Designing a minibinder against Hahella inosine/xanthosine triphosphatase

The target is inosine/xanthosine triphosphatase from Hahella. Its binding site combines helices and loops, rich in hydrophobic side chains, with a patch of beta strand. The binder has 73 residues and three helices. All structures and outcomes here are computer predictions, not measurements.

Target sequence: MSMEVIVASVNPVKVNAARNGFNRCFPGLQIQCIGAPTESGVASQPLTDDETLQGALNRVQAAREVHPSADYWVSFEGGVDRIRSQLFAVAWVAVGHRDDISYARSAALPLPQAVVEMMDQGMELGEANDRLFGTQNSKQQTGAIGLLTRDLLSRESLYADTLILALTRFTLPEVRT

Starting binder: GAAERRFLRFMAEVMLEYARQNGVTLSPELEDLLRRHIAYYDAGGGPSDEGFTEEDRRRLLLAVAAFLVNFLF

A model of the two together, with the target as the first chain:
Amino acid sequence: MSMEVIVASVNPVKVNAARNGFNRCFPGLQIQCIGAPTESGVASQPLTDDETLQGALNRVQAAREVHPSADYWVSFEGGVDRIRSQLFAVAWVAVGHRDDISYARSAALPLPQAVVEMMDQGMELGEANDRLFGTQNSKQQTGAIGLLTRDLLSRESLYADTLILALTRFTLPEVRT
Amino acid sequence: GAAERRFLRFMAEVMLEYARQNGVTLSPELEDLLRRHIAYYDAGGGPSDEGFTEEDRRRLLLAVAAFLVNFLF
């Protein structure tokens, strides 16, 4: 018996993270993860948890509309949020199953105060990114978290761990009673 | 201050290595800025207008901020 999981991205890191998380949550099942392109419907660099989560939810809905017979639909969306005048980088994972949806947020990385100050001065980081790095590079590549943590963490492992948290709604049936 | 310059030196190395590992082409202006800061810092630094200006520092901070927001996840 195989389980079909649609990942709402063609990014191999996201597809591999989904495969890792599902294999760990459902040992003994054959997990087939298939990437599908989607649009978030929000800014490309979301600046709040609410916007980041909405992008993740939009991608799950889009994947479900195209692949309605799948067992699960999964999305990963990166963004930042401000807590007590500090910025944190986060990722949100959303998981659809039948008519239910679950989501979880990754551990948050605090950004340096200099970054906060640049943003408070009204700097347009999306436009700066496009001129400095080109418009097509940022969404298909590995994240920088590995370099920052000297490989103690990876984008794939953080995504997979966060996905496992989101999957607990579907793997712990006694929680519903 | 000194902690900020050290942080920016580390980030310049991270950004160059990220671009190398992922095949990302940095703009010539950005690559020049990153490499000049590393060279300036590693040489012990000097007055800001002789090797790395205050405007260069602001531009580097902007680039680091954009990088952290857009490429971390």
């Amino acid at each position: 018996m195989s389980m079909e999981v649609i990942v709402a991205s063609v990014n191999p890191v996201k597809v591999n993270a989904a495969r890792n998380g599902f294999n760990r949550c459902f040992p003994g099942l054959q997990i087939q993860c298939i990437g599908a392109p989607t649009e978030s419907g929000v800014a490309s660099q979301p600046l709040t948890d609410d916007e980041t989560l909405q992008g993740a939810l939009n991608r799950v809905q889009a994947a479900r509309e195209v692949h309605p017979s799948a067992d699960y639909w999964v999305s990963f969306e990166g963004g930042v949020d401000r807590i007590r005048s500090q910025l944190f980088a986060v990722a949100w994972v959303a998981v659809g199953h039948r008519d239910d949806i679950s989501y979880a947020r990754s551990a948050a990385l605090p950004l340096p105060q200099a970054v906060v100050e640049m943003m408070d001065q009204g700097m347009e980081l999306g436009e700066a990114n496009d001129r400095l790095f080109g418009t097509q590079n940022s969404k298909q590549q590995t994240g920088a978290i590995g370099l920052l943590t000297r490989d103690l963490l990876s984008r794939e492992s953080l995504y997979a761990d966060t996905l496992i948290l989101a999957l607990t709604r579907f793997t712990l049936p006694e929680v519903r009673t | 201050g000194a902690a900020e310059r050290r942080f920016l030196r580390f980030m310049a190395e991270v950004m160059l290595e990220y671009a190398r590992q992922n095949g990302v082409t940095l703009s010539p202006e950005l690559e020049d800025l990153l490499r000049r800061h590393i060279a300036y810092y590693d040489a012990g630094g000097g007055p800001s207008d002789e090797g790395f200006t205050e405007e260069d520092r602001r531009r580097l901070l902007l680039a680091v901020a954009a990088f952290l927001v857009n490429f971390l996840f």

Each variant is compared with the working design, the best so far. Mutated residues always belong to the binder, and the residues they contact belong to the target.

What happens with serine in place of Thr25, a loop residue that grazes Phe133? The mutation is predicted to be tolerated, and the starting design stays. Serine only brushes Phe133 and Gly134, so threonine's methyl group probably contributes little.

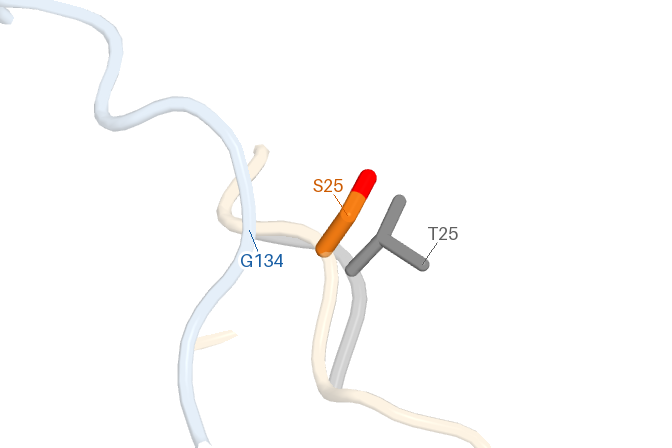
Serine in place of Thr25 near target Gly134, with the old side chain gray, the new one orange and target residues blue. Dashes in these pictures mark polar contacts in a single prediction; the text follows the consensus of the predictions, so the two can differ.

How does valine fare in place of Phe73, the terminal residue, which lies against Ala89, Val90, Ala91 and Leu158 and hydrogen-bonds through its backbone to Arg155? It is predicted to be tolerated, but is not kept. Valine loses Ala91 while adding a backbone hydrogen bond to Tyr159, which may compensate.

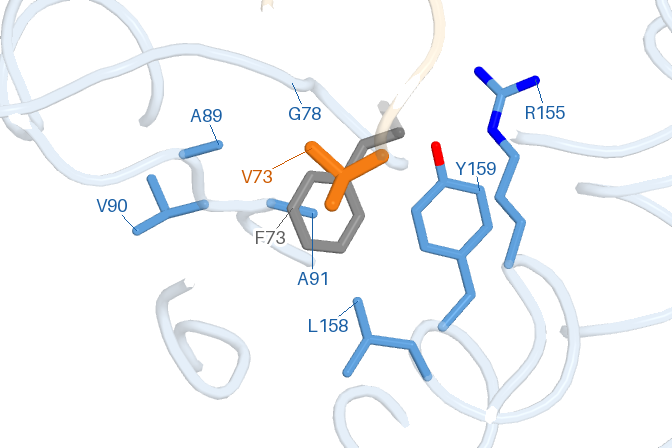
Valine in place of Phe73, with target Ala89, Val90, Ala91, Arg155, Leu158 and Tyr159.

What about tyrosine in place of Phe71, alanine in place of Leu72 and tryptophan in place of Phe73? Phe71 touches Asn129, Phe133 and Ser138, Leu72 sits among Ala89, Leu109, Ala144, Ile145 and Leu148, and Phe73 covers the strand patch. The combination is predicted to be advantageous and becomes the working design. Tyr71 hydrogen-bonds to Asn129, Ala72 trades side-chain packing for a backbone bond to Ile145, and Trp73 extends to Ser106, Ile145 and Tyr159. Shrinking one residue may make room for its larger neighbor, though no single mutation can take the credit.

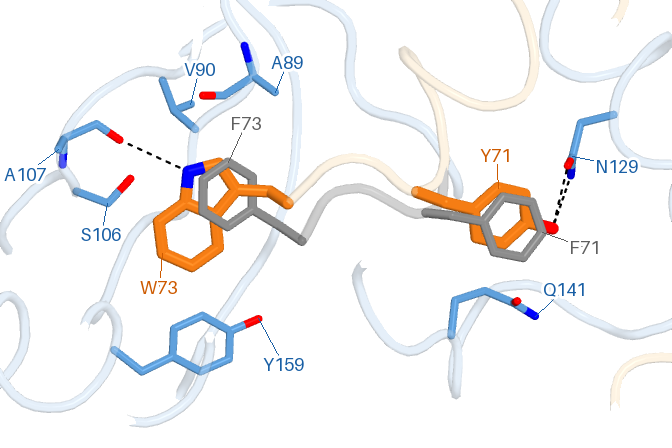
Tryptophan in place of Phe73 and tyrosine in place of Phe71, with target Ala89, Val90, Ser106, Asn129 and Tyr159.

In the third helix, Leu62 contacts Met118, Met123 and Ala128, while Asn70 hydrogen-bonds to Gln45 and touches Asn129. What follows from threonine in place of Leu62 and leucine in place of Asn70? This pair is predicted to be advantageous, and both mutations are carried forward. Thr62 retains only Met118, while Leu70 gives up the hydrogen bond and adds Leu125. The new hydrophobic contact may outweigh the losses, but neither mutation is tested alone.

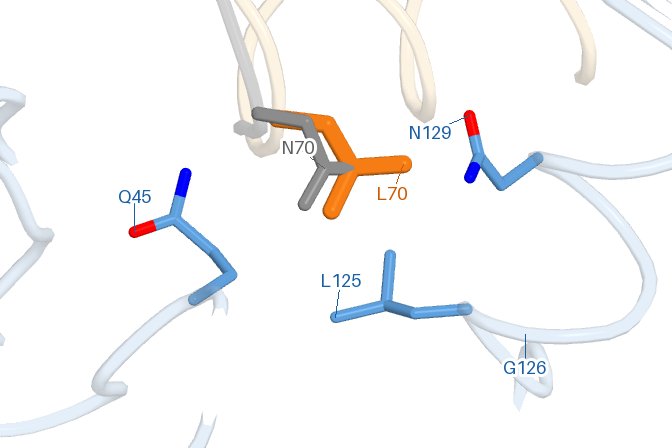
Leucine in place of Asn70, with target Gln45, Leu125, Gly126 and Asn129.

How does the first helix respond to phenylalanine in place of Glu17, which rests on Leu147, and tyrosine in place of Asn22, which now just reaches Thr142? The variant is predicted to be severely damaging and is dropped. The rings meet those same partners, while binder Tyr18 loses Phe133 and binder Gln21 loses Leu147. Their bulk may unsettle the helix, although these modest shifts hardly explain so large a loss.

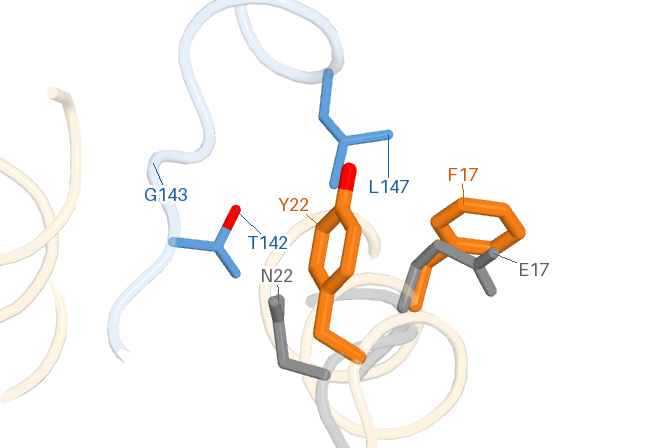
Tyrosine in place of Asn22 and phenylalanine in place of Glu17, with target Thr142, Gly143 and Leu147.

What does phenylalanine do in place of both Tyr71 and Trp73? Tyr71 bonds to Asn129 and touches Leu132 and Phe133, while Trp73 spans the strand patch and now bonds to the Ala89 backbone. The double reversion is predicted to be damaging. Both of those hydrogen bonds vanish, and packing shrinks at each position. With Ala72 present, the larger rings and their polar groups appear to matter, at least as a pair.

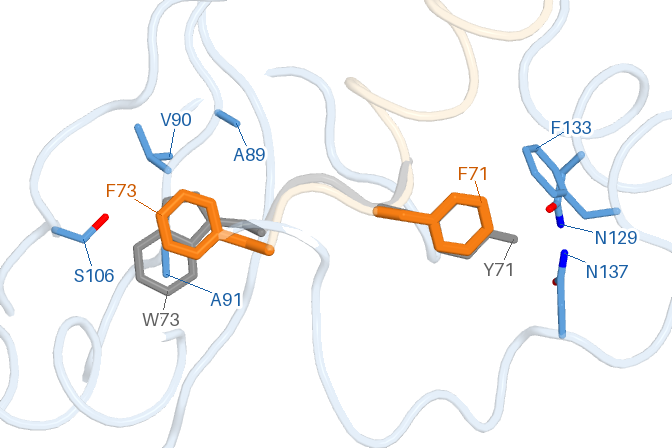
Phenylalanine in place of Trp73 and Tyr71, with target Ala89, Val90, Ala91, Ser106, Asn129 and Phe133.

Phe10, in the first helix, lies against Leu148 and Arg150, and Thr25 skims Leu132, Phe133 and Asn137. What comes of leucine in place of Phe10 with serine in place of Thr25? Both together are predicted to be tolerated, leaving the working design unchanged. Leu10 has no lasting contact, and Ser25 forms a backbone bond with Gly134. Either the ring is dispensable or the new bond offsets its loss.

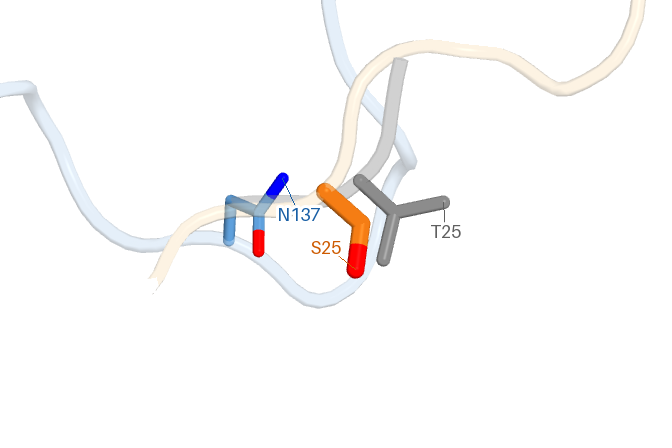
Serine in place of Thr25, with target Asn137.

What is the effect of glycine in place of Phe67, a third-helix residue in contact with Ala144? The prediction is that it is damaging. Glycine scarcely reaches Phe133, and binder Tyr18 and Val24 both lose that residue. The phenyl ring probably supports the surrounding hydrophobic cluster, and glycine may also loosen the helix.

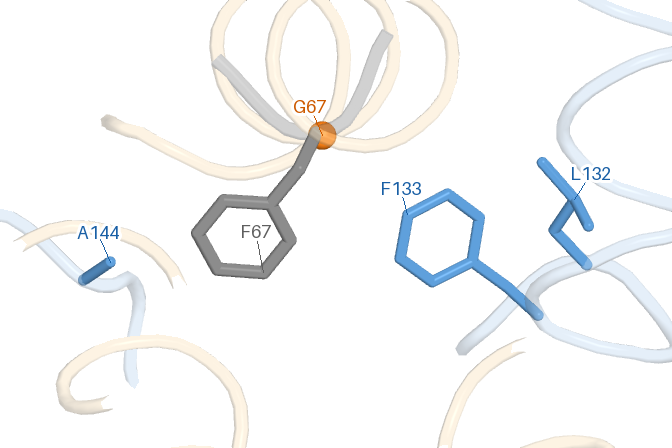
Glycine in place of Phe67, with target Leu132, Phe133 and Ala144.

And alanine in place of Val14, which touches Leu147 and Leu148, together with phenylalanine in place of Leu26, a loop residue on Phe133? These mutations are predicted to be damaging. Ala14 hardly meets Leu147, and Phe26 keeps Phe133 while binder Tyr18 and Val24 lose it. A gap at one position or crowding at the other could be responsible.

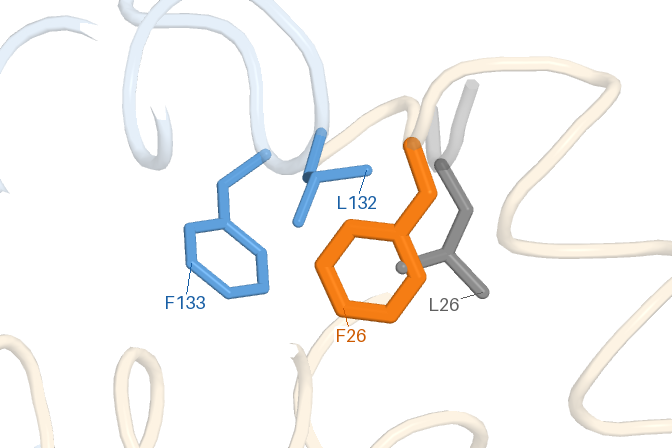
Phenylalanine in place of Leu26, with target Leu132 and Phe133.

How does the design take methionine in place of Leu26, on Phe133, and tyrosine in place of Phe67, on Ala144? The pair is predicted to be damaging. Both contacts persist and Tyr67 adds Phe133, but binder Tyr18 and Ser27 lose hydrogen bonds to the Thr142 and Arg131 backbones. A hydroxyl may sit poorly in this nonpolar cluster, though methionine could also be the cause.

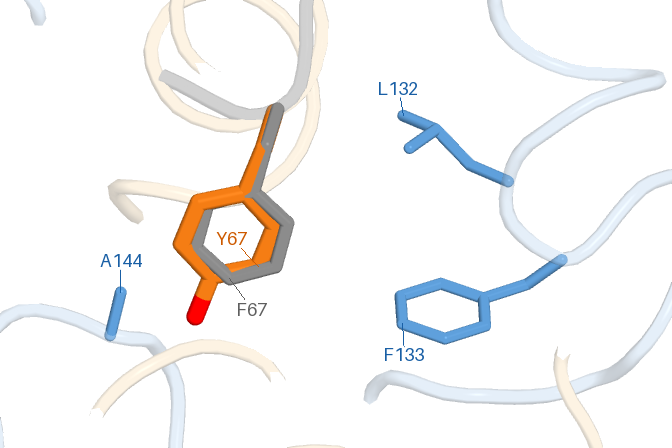
Tyrosine in place of Phe67, with target Leu132, Phe133 and Ala144.

What if methionine in place of Leu26 comes with histidine in place of both Leu68 and Tyr71? Leu26 meets Phe133, Leu68 meets Pro112 and Leu148, and Tyr71 meets Asn129, Leu132 and Phe133. Together they are predicted to be damaging. Met26 keeps Phe133, His68 exchanges Leu148 for Leu111 and Val115, and His71 still bonds to Asn129 but loses Leu132. Polar rings may suit these oily surfaces poorly. However, binder Tyr18 and Ser27 again lose their bonds, so the shared methionine is also suspect.

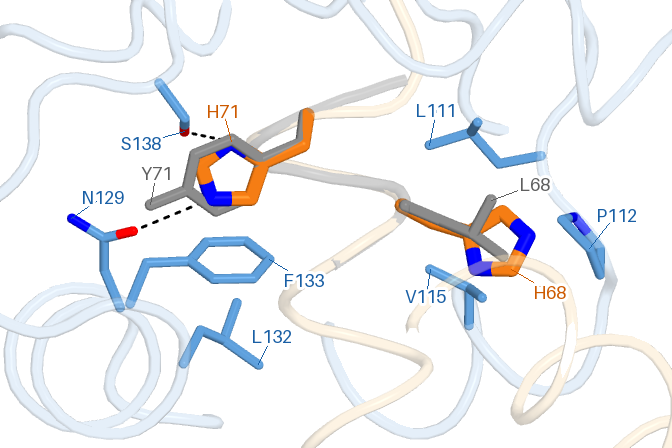
Histidine in place of Tyr71 and Leu68, with target Leu111, Pro112, Val115, Asn129, Leu132 and Phe133.

Tyr18, in the first helix, touches Phe133, Gly143 and Ala144 and bonds to the Thr142 backbone, while Leu26 touches Phe133 and Ala66 touches Met123. What results from tryptophan in place of Tyr18, isoleucine in place of Leu26 and leucine in place of Ala66? The set is predicted to be tolerated, and is not adopted. Trp18 packs without the hydrogen bond, Ile26 makes only glancing contact, and Leu66 adds Leu125 and Ala128. Gains and losses may cancel.

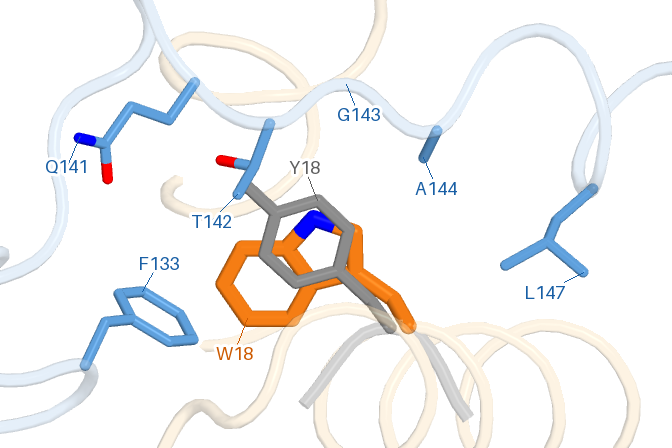
Tryptophan in place of Tyr18, with target Phe133, Thr142, Gly143 and Ala144.

What about threonine alone in place of Tyr18, with its packing around Phe133 and its bond to Thr142? This is predicted to be tolerated, and tyrosine stays. Thr18 reaches only Ala144, but binder Asn22 and Tyr71 now lie against Thr142. Neighbors seem able to cover for the missing ring.

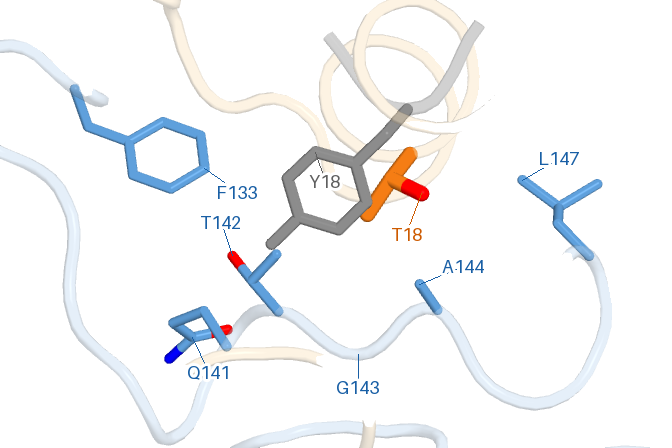
Threonine in place of Tyr18, with target Phe133, Thr142, Gly143 and Ala144.

How do tryptophan in place of Phe10, beside Leu148 and Arg150, and asparagine in place of Ser27, a loop residue bonded to the Arg131 and Leu132 backbones, perform? They are predicted to be tolerated, and the working design stands. Trp10 keeps only Leu148. Asn27 packs against Arg131 instead of bonding to it and preserves the Leu132 bond, which, being between backbones, probably depends little on the side chain.

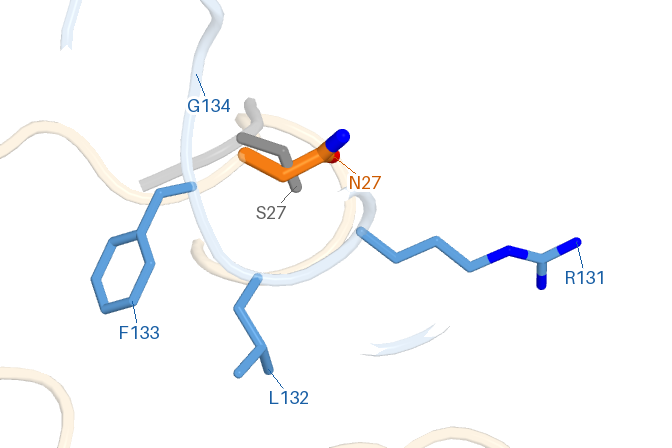
Asparagine in place of Ser27, with target Arg131, Leu132, Phe133 and Gly134.

What does isoleucine in place of Leu26, against Phe133, do by itself? The swap is predicted to be tolerated but is not retained. Isoleucine holds the same contact, presumably because it matches leucine in size and hydrophobicity.

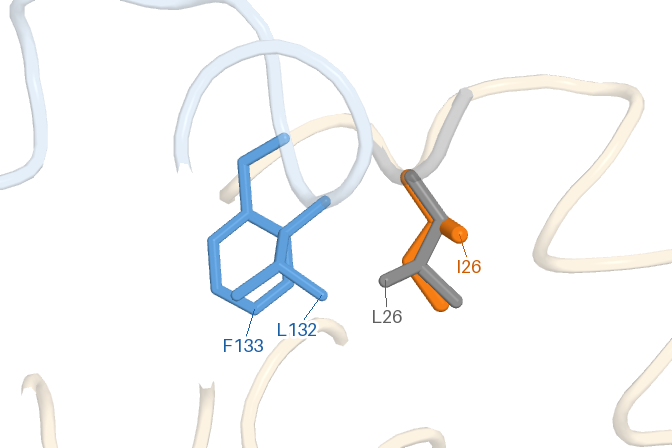
Isoleucine in place of Leu26, with target Leu132 and Phe133.

What happens with leucine in place of Phe10 and arginine in place of both Leu68 and Trp73? The old residues cover Leu148 and Arg150, Pro112 and Leu148, and the strand patch, respectively. This variant is predicted to be severely damaging. No reliable bound structure emerges, so its contacts are unknown. Since Leu10 is tolerated in an earlier variant, the likelier cause is positive charge in one or both largely hydrophobic sites.

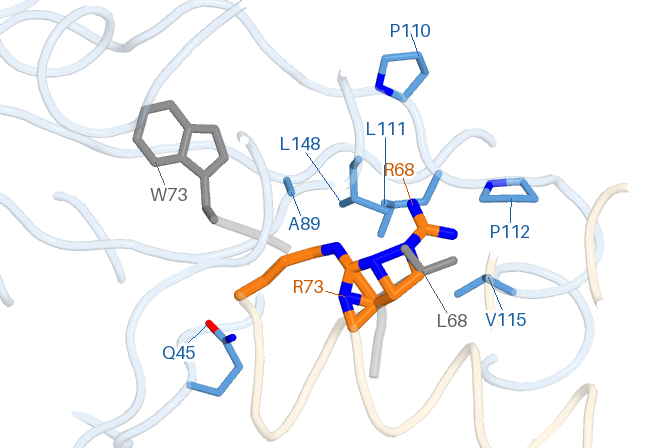
Arginine in place of Trp73 and Leu68, overlaid on the working design's pose, with target Ala89, Pro112, Val115 and Leu148.

How does arginine fare in place of Glu17, which rests on Leu147? The mutation is predicted to be advantageous and joins the working design. Arginine keeps Leu147, and binder Asn22 settles against Thr142. The charge reversal may suit the target's nearby Asp151, but no salt bridge appears, and the contacts leave the gain unexplained.

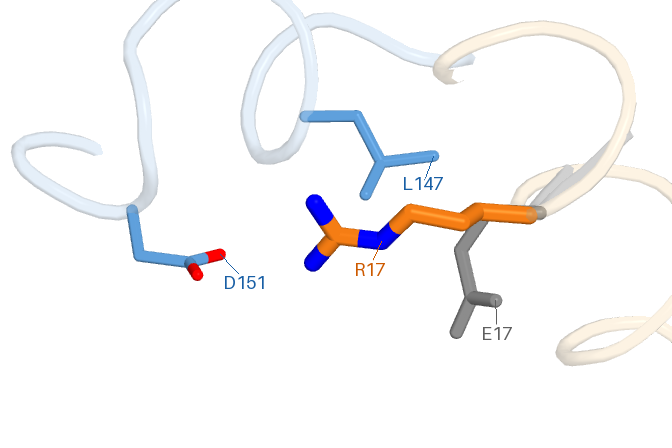
Arginine in place of Glu17, with target Leu147 and Asp151.

The best design overall carries Arg17, Thr62, Leu70, Tyr71, Ala72 and Trp73. It is predicted to bind far better than the starting design, with a confidently modelled interface.

Final binder: GAAERRFLRFMAEVMLRYARQNGVTLSPELEDLLRRHIAYYDAGGGPSDEGFTEEDRRRLLTAVAAFLVLYAW

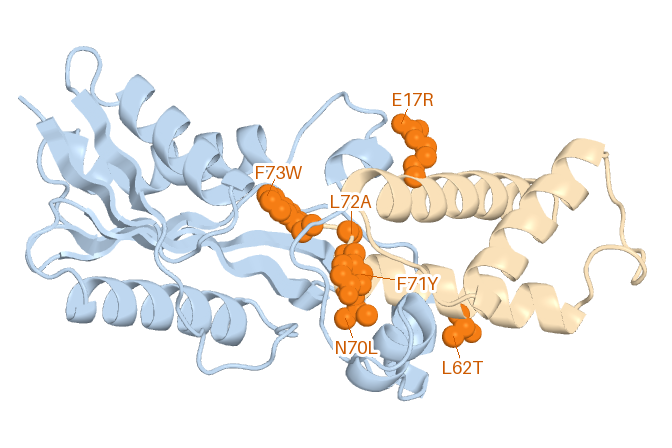
The final complex, with the target pale blue, the binder pale orange and side chains that differ from the start as orange spheres.

The predictions favor an interface carried by the binder's third helix and tail. They prefer tryptophan at 73 on the target's strand patch, alongside a small residue at 72 and a tyrosine at 71 that bonds to target Asn129. They also favor phenylalanine at 67, leucine at 68, and leucine at 70 paired with threonine at 62. Elsewhere, arginine suits 17, and leucine or isoleucine suits 26, against target Phe133. Binder positions 10, 18, 25 and 27 appear forgiving.

The predictions argue against glycine at 67, aromatic rings at 17 and 22 together, and returning both 71 and 73 to phenylalanine. From combined mutations only, they also suggest avoiding alanine at 14, methionine or phenylalanine at 26, tyrosine at 67, histidine at 68 or 71, and arginine at 68 or 73.